A binder at this site has to cover a helix and a neighbouring strand, where hydrophobic side chains lie among charged and amide groups. Burying the former tends to be favourable, but burying the latter without hydrogen-bond partners is costly. The target was a UPF0033 domain-containing protein from Sulfolobaceae, and the binder was a nanobody. All structures and binding changes reported here are computational predictions, not observations.

Target sequence: MKIVVDLIGLCCSVPQMIVYSKLKKMKDTDLLEIIVEKNSSQDRDVINVIQHFNVYVETEFLDDKVIYRVRKMT

Starting nanobody: QVQLQESGGGLVQAGGSLRLSCAASGRTFSLFRMGWFRKAPGKEREFVAAIRLGGGRTYYADSVKGRFAFSRDNAKNTVYLQMNSLKPEDTAVYYCVASHHLGRPPSRDDEYDYWGQGTQVTVSS

Residues are numbered sequentially along each chain, not by an antibody scheme. In the starting model, the nanobody's CDR1 lay against the target helix bearing D43, R44, I47, I50 and Q51. CDR2 met the end of that helix and the loop at target F53 and N54, while CDR3 ran along the strand around target V57, E58 and T59. All replacements were made in the binder, each variant building on the current lead.

## Variant 1

For predicted binding to the target, L31->V/F32->I was harmful. In CDR1, the L31 backbone had hydrogen-bonded to target Q51, and F32 had rested on target I47, I50, Q51 and V57. The variant could not be placed reliably. Smaller, beta-branched side chains may have covered this patch poorly.

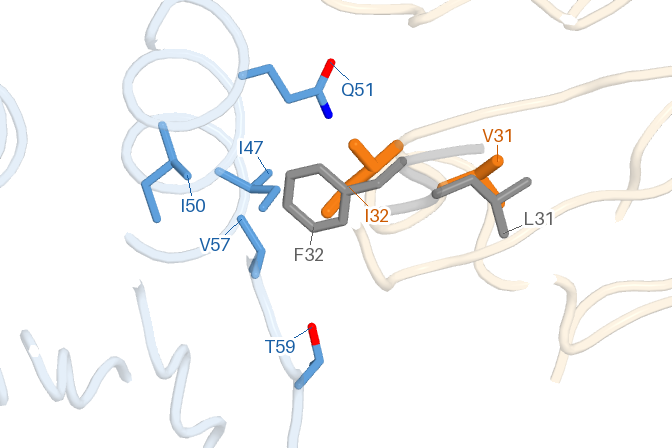
F32->I and L31->V near target I47, I50, Q51 and V57, with old side chains gray, new ones orange and target residues blue. These views use one predicted model apiece and draw its polar contacts as dashes; the text goes by what most predictions agree on, which may be fewer bonds.

## Variant 2

Under R27->T/H101->Y, interaction with the target was predicted to be disfavoured. R27 in CDR1 had bonded to target N39, paired with D43 and touched F61. H101 in CDR3 had lain against target E58 and T59, hydrogen-bonding to the T59 backbone. With no dependable model of the complex, the loss could not be traced to either replacement.

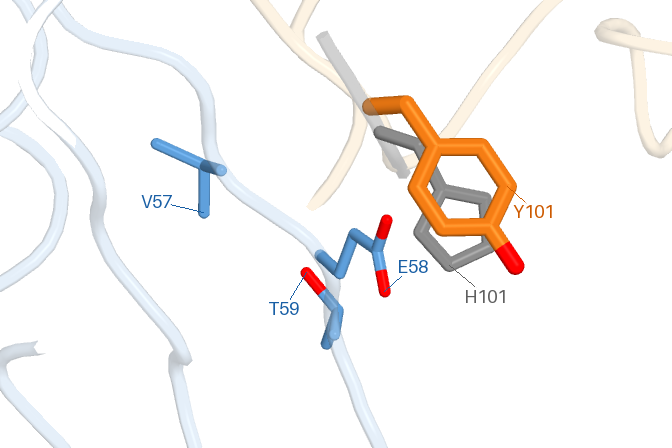
H101->Y beside target V57, E58 and T59.

## Variant 3

With F29->Y/H101->D introduced, predicted affinity held steady. Y29 kept the phenylalanine's packing on target D43 and R44, reached I47, and added hydrogen bonds to N39 and D43. D101 retained the bond to the target T59 backbone but lost the histidine's packing. A gain and a loss may have cancelled, and the starting design remained the lead.

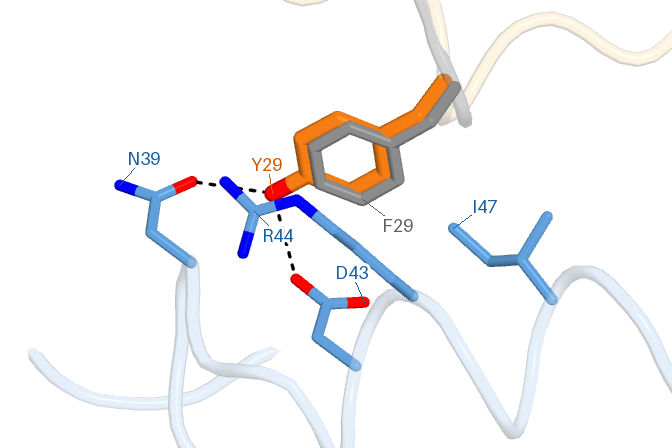
F29->Y among target N39, D43, R44 and I47.

## Variant 4

F29->W/S30->R appeared to improve binding in the model. The larger W29 ring extended packing from target D43 and R44 to N39 and I47. S30 had only grazed the target, whereas R30 hydrogen-bonded to N39 and Y68, formed a salt bridge with D43, and lay across I47 and F61. Binder R27 gave up its own D43 and F61 contacts and packed against N39.

Arginine plausibly suited this spot because its long stem can cover hydrophobic surface while its tip reaches polar partners, although the two replacements were not tested apart. Both were carried forward.

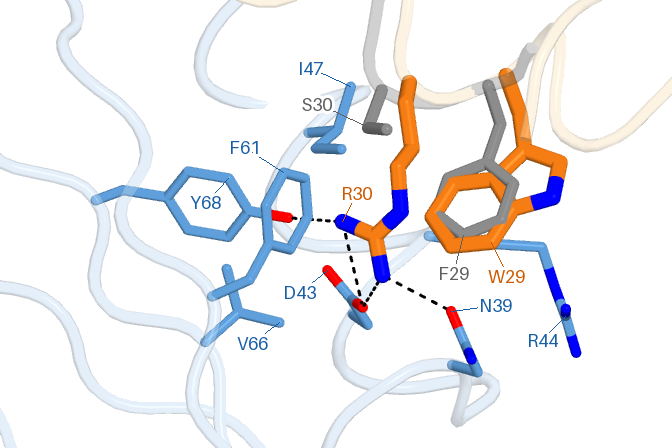
S30->R and F29->W with target N39, D43, R44, I47, F61 and Y68.

## Variant 5

For modelled binding, F32->H/G103->S was detrimental. H32 retained only target V57 of the phenylalanine's partners, losing I47, I50 and Q51. In CDR3, S103 reached target E58, where glycine had merely brushed Y56 and V57. The smaller, more polar ring at position 32 probably cost more than the serine returned.

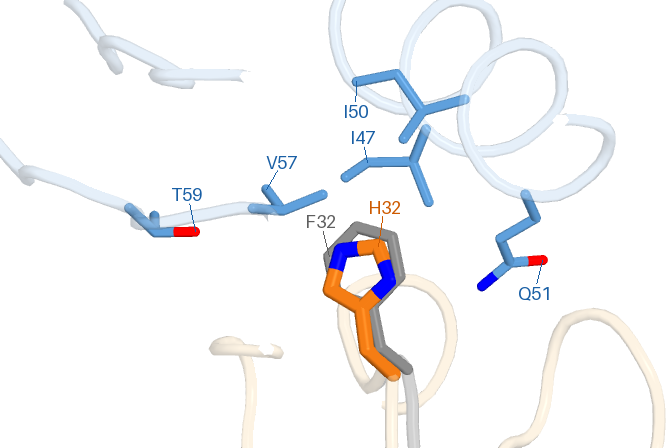
F32->H facing target I47, I50, Q51 and V57.

## Variant 6

Under H100->M/G103->R, the predicted interaction was strongly favoured. M100 reproduced the histidine's backbone hydrogen bond to target T59 and its packing on F61. R103 lay against target E58 and formed a salt bridge with it, and binder L102 gained packing on target V57.

The new charge pair was the most visible explanation, but flexible, nonpolar methionine may also have fitted the aromatic ring better. This variant became the current lead.

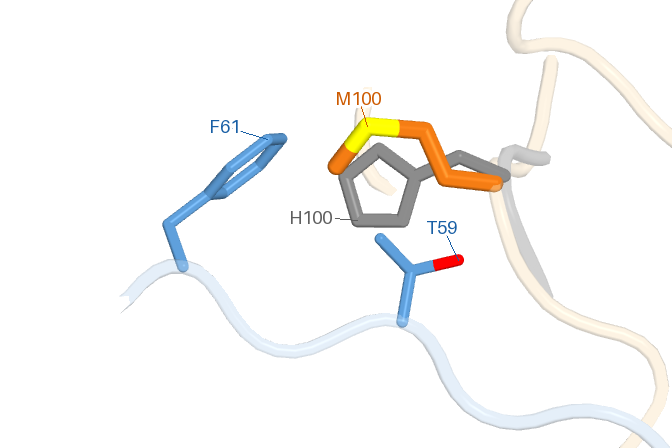
H100->M next to target T59 and F61.

## Variant 7

With L31->I/L102->R introduced, predicted affinity fell. I31 kept the backbone bond to target Q51. R102 preserved the leucine's backbone pairing and packing with target V57, and added hydrogen bonds to the backbones of Q51, F53 and V55. Meanwhile, the binder's G54 backbone switched from target Q51 to H52. The cost of burying a charge or shifting CDR2 may have outweighed the added bonds.

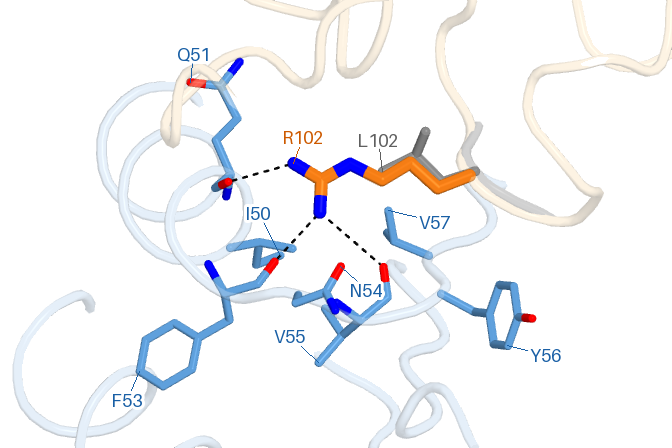
L102->R near target Q51, F53, V55 and V57.

## Variant 8

R30->N/L102->R appeared to impair modelled binding severely, and no trustworthy complex emerged. Asparagine is short and neutral, so it could not have replaced the R30 salt bridge with target D43 and was unlikely to span N39 to Y68. The arginine at position 102, in place of leucine against target V57, may have added to the damage.

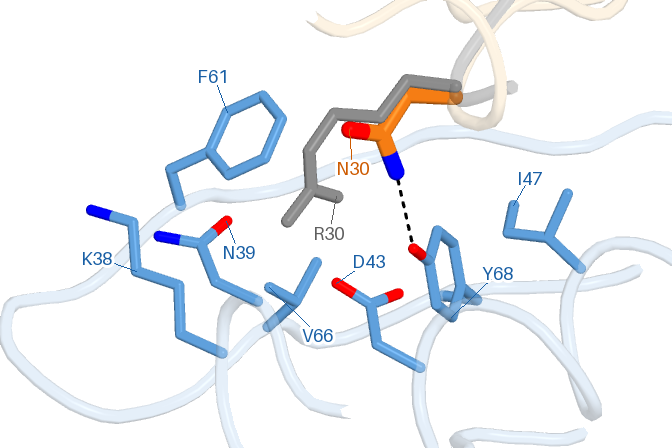
R30->N amid target N39, D43, I47, F61 and Y68.

## Variant 9

For predicted binding, L53->E/L102->R was very harmful. L53 in CDR2 had made only marginal contact with target Q51, while L102 had packed on V57. Both leucines became charged, and the binding mode was left uncertain. The earlier contacts did not explain the size of the loss.

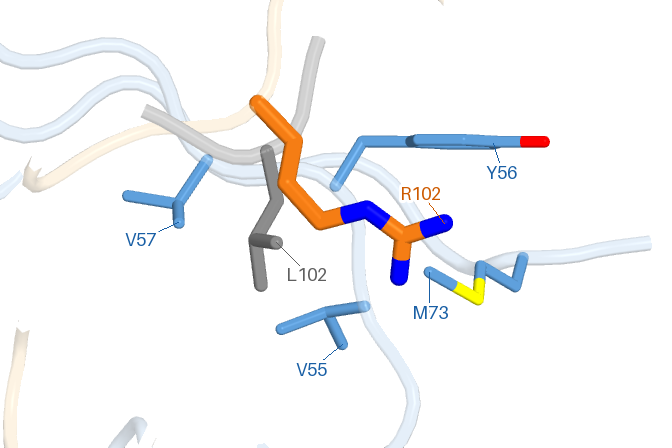
L102->R laid onto the earlier design's pose, with target V55, Y56, V57 and M73.

## Variant 10

Under L31->I/L53->E, interaction was computed to be disfavoured. I31 kept its backbone bond to target Q51, and E53 remained as peripheral as the leucine had been. However, the neighbouring binder G54 lost its backbone bond to Q51, suggesting that the loops around this glutamine were sensitive to indirect changes.

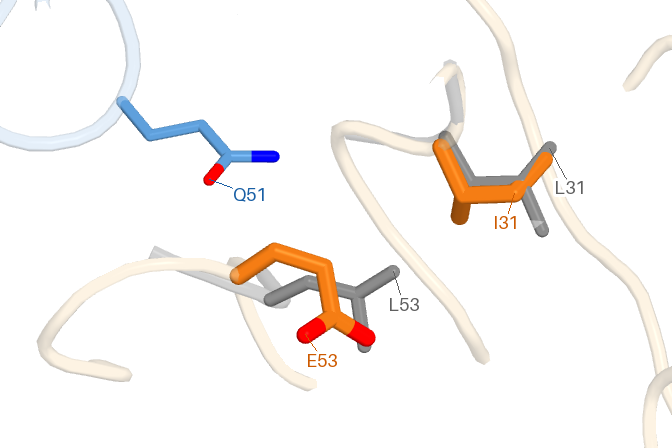
L31->I and L53->E around target Q51.

## Variant 11

With L53->N/G54->S introduced, predicted affinity fell sharply, and the nanobody had no well-defined placement. L53 had contributed little direct contact, but G54 had bonded to target Q51 through its backbone. Glycine permits backbone angles that other residues resist, so serine may have reshaped this CDR2 turn.

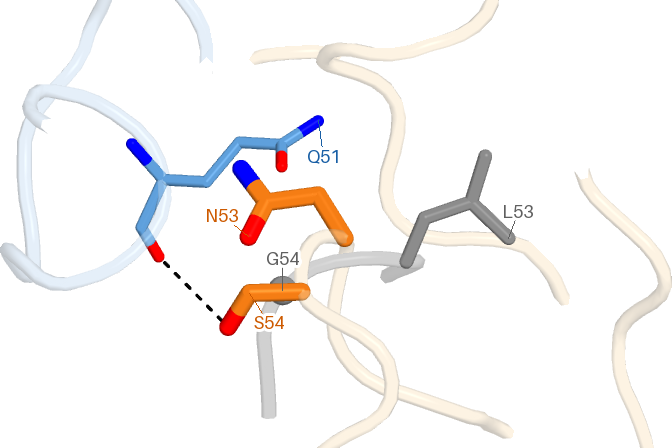
G54->S and L53->N near target Q51.

## Variant 12

L31->I/H101->F appeared to impair predicted binding greatly. I31 again kept its bond to target Q51. F101 packed on target E58 and T59 as histidine had, but its nonpolar ring could not hydrogen-bond to the T59 backbone. Aspartate had kept that bond in the neutral third variant, which suggested that it mattered, although I31 may have shared responsibility.

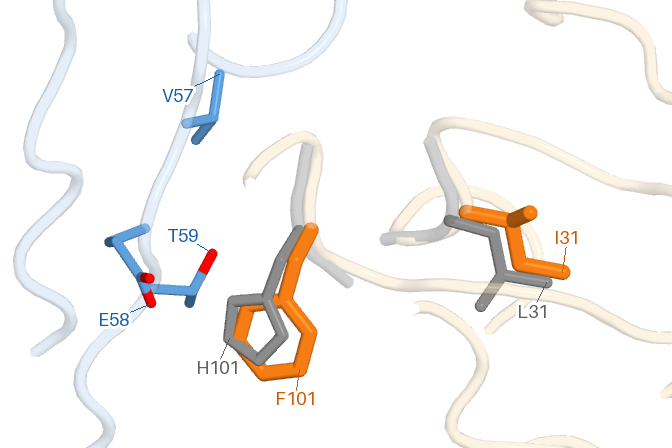
H101->F and L31->I, shown with target V57, E58 and T59.

## Variant 13

For computed binding, R30->Y/L102->F was strongly detrimental. Y30 hydrogen-bonded to target N39 and D43 and packed broadly, including on I47, F61, V66 and Y68, but could not form the arginine's salt bridge. F102 kept the backbone pairing with target V57 while its side chain moved to Y56 and M73.

Elsewhere, binder F32 lost target I50, binder G54 lost its bond to Q51, and the R103 salt bridge with target E58 broke. The added aromatic packing apparently did not make up for both charge pairs and these other losses.

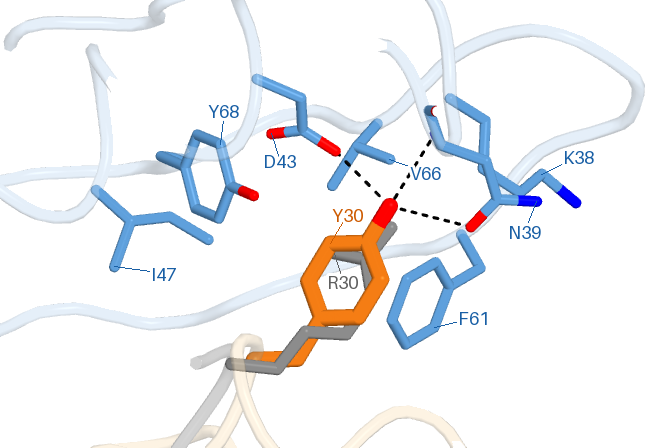
R30->Y with target N39, D43, I47, F61, V66 and Y68.

## Variant 14

Under R52->W/G54->S, the modelled interaction was disfavoured. R52 had hydrogen-bonded to target N54 and the F53 backbone, whereas W52 made no lasting contact. S54 packed on target Q51 and bonded to its backbone. Binder W29 also lost target N39, and R103 lost its salt bridge. Tryptophan probably could not match the reach and multiple donors of arginine.

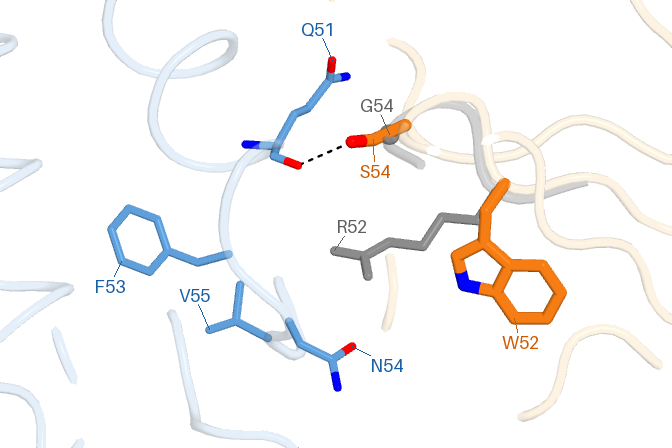
R52->W and G54->S by target Q51, F53, N54 and V55.

## Variant 15

With R52->S/G54->Q introduced, predicted affinity dropped steeply. S52 was seemingly too short to reach target F53 and N54. Q54 lay against target Q51 and H52 without the glycine's hydrogen bond. Binder L102 lost its packing on target V57 and R103 its salt bridge with E58, suggesting that CDR2 helped to seat CDR3.

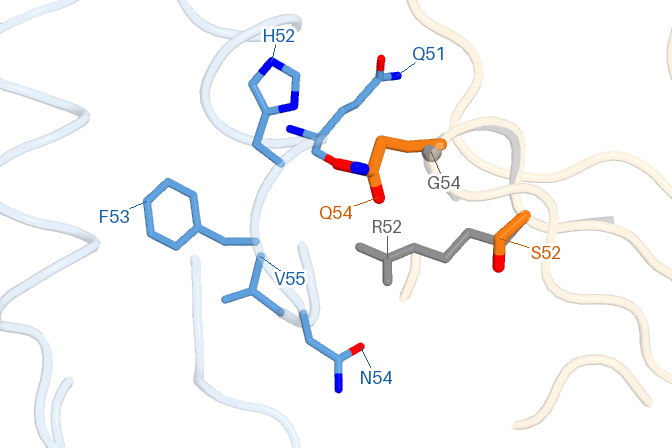
G54->Q and R52->S alongside target Q51, H52, F53 and N54.

## Variant 16

W29->S/R52->F appeared to weaken predicted binding drastically, leaving no reliable pose. The replacements removed the ring that had covered target N39, D43, R44 and I47, along with the donors to F53 and N54. Weakening two separate parts of the interface plausibly accounted for the result.

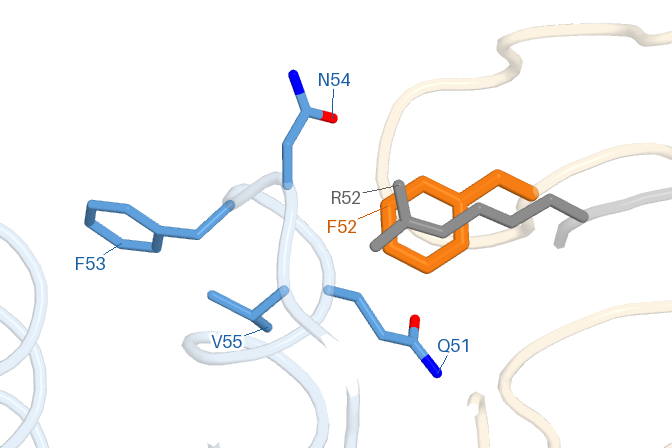
R52->F opposite target Q51, F53, N54 and V55.

## Final design and site preferences

The best design was variant 6, which carried F29->W/S30->R/H100->M/G103->R. Its interface was modelled with confidence, and it was predicted to bind far better than the starting nanobody.

Final sequence: QVQLQESGGGLVQAGGSLRLSCAASGRTWRLFRMGWFRKAPGKEREFVAAIRLGGGRTYYADSVKGRFAFSRDNAKNTVYLQMNSLKPEDTAVYYCVASMHLRRPPSRDDEYDYWGQGTQVTVSS

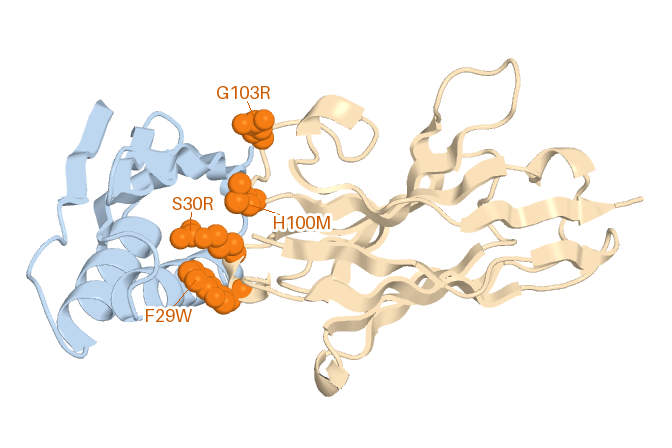
The final complex, with the target pale blue, the binder pale orange and side chains that differ from the start as orange spheres.

Because replacements came in pairs, preferences at individual positions remain inferences. The predictions favoured large aromatic residues on the helix: binder W29 over target D43, R44 and I47, and binder F32 over I47, I50 and V57. They also favoured arginine at binder positions 30 and 103, paired with target D43 and E58, and at 52, bonded to the target loop at F53 and N54.

Along the strand, the preferred binder residues were M100 against target F61, a polar residue such as H101 to bond with the T59 backbone, and L102 paired with V57. Near target Q51, the predictions favoured retaining binder L31, L53 and G54. They argued against shrinking the aromatic residues, replacing the arginines at 30 or 52, adding charge or bulk at 102, or gaining new contacts at the expense of established salt bridges and backbone hydrogen bonds.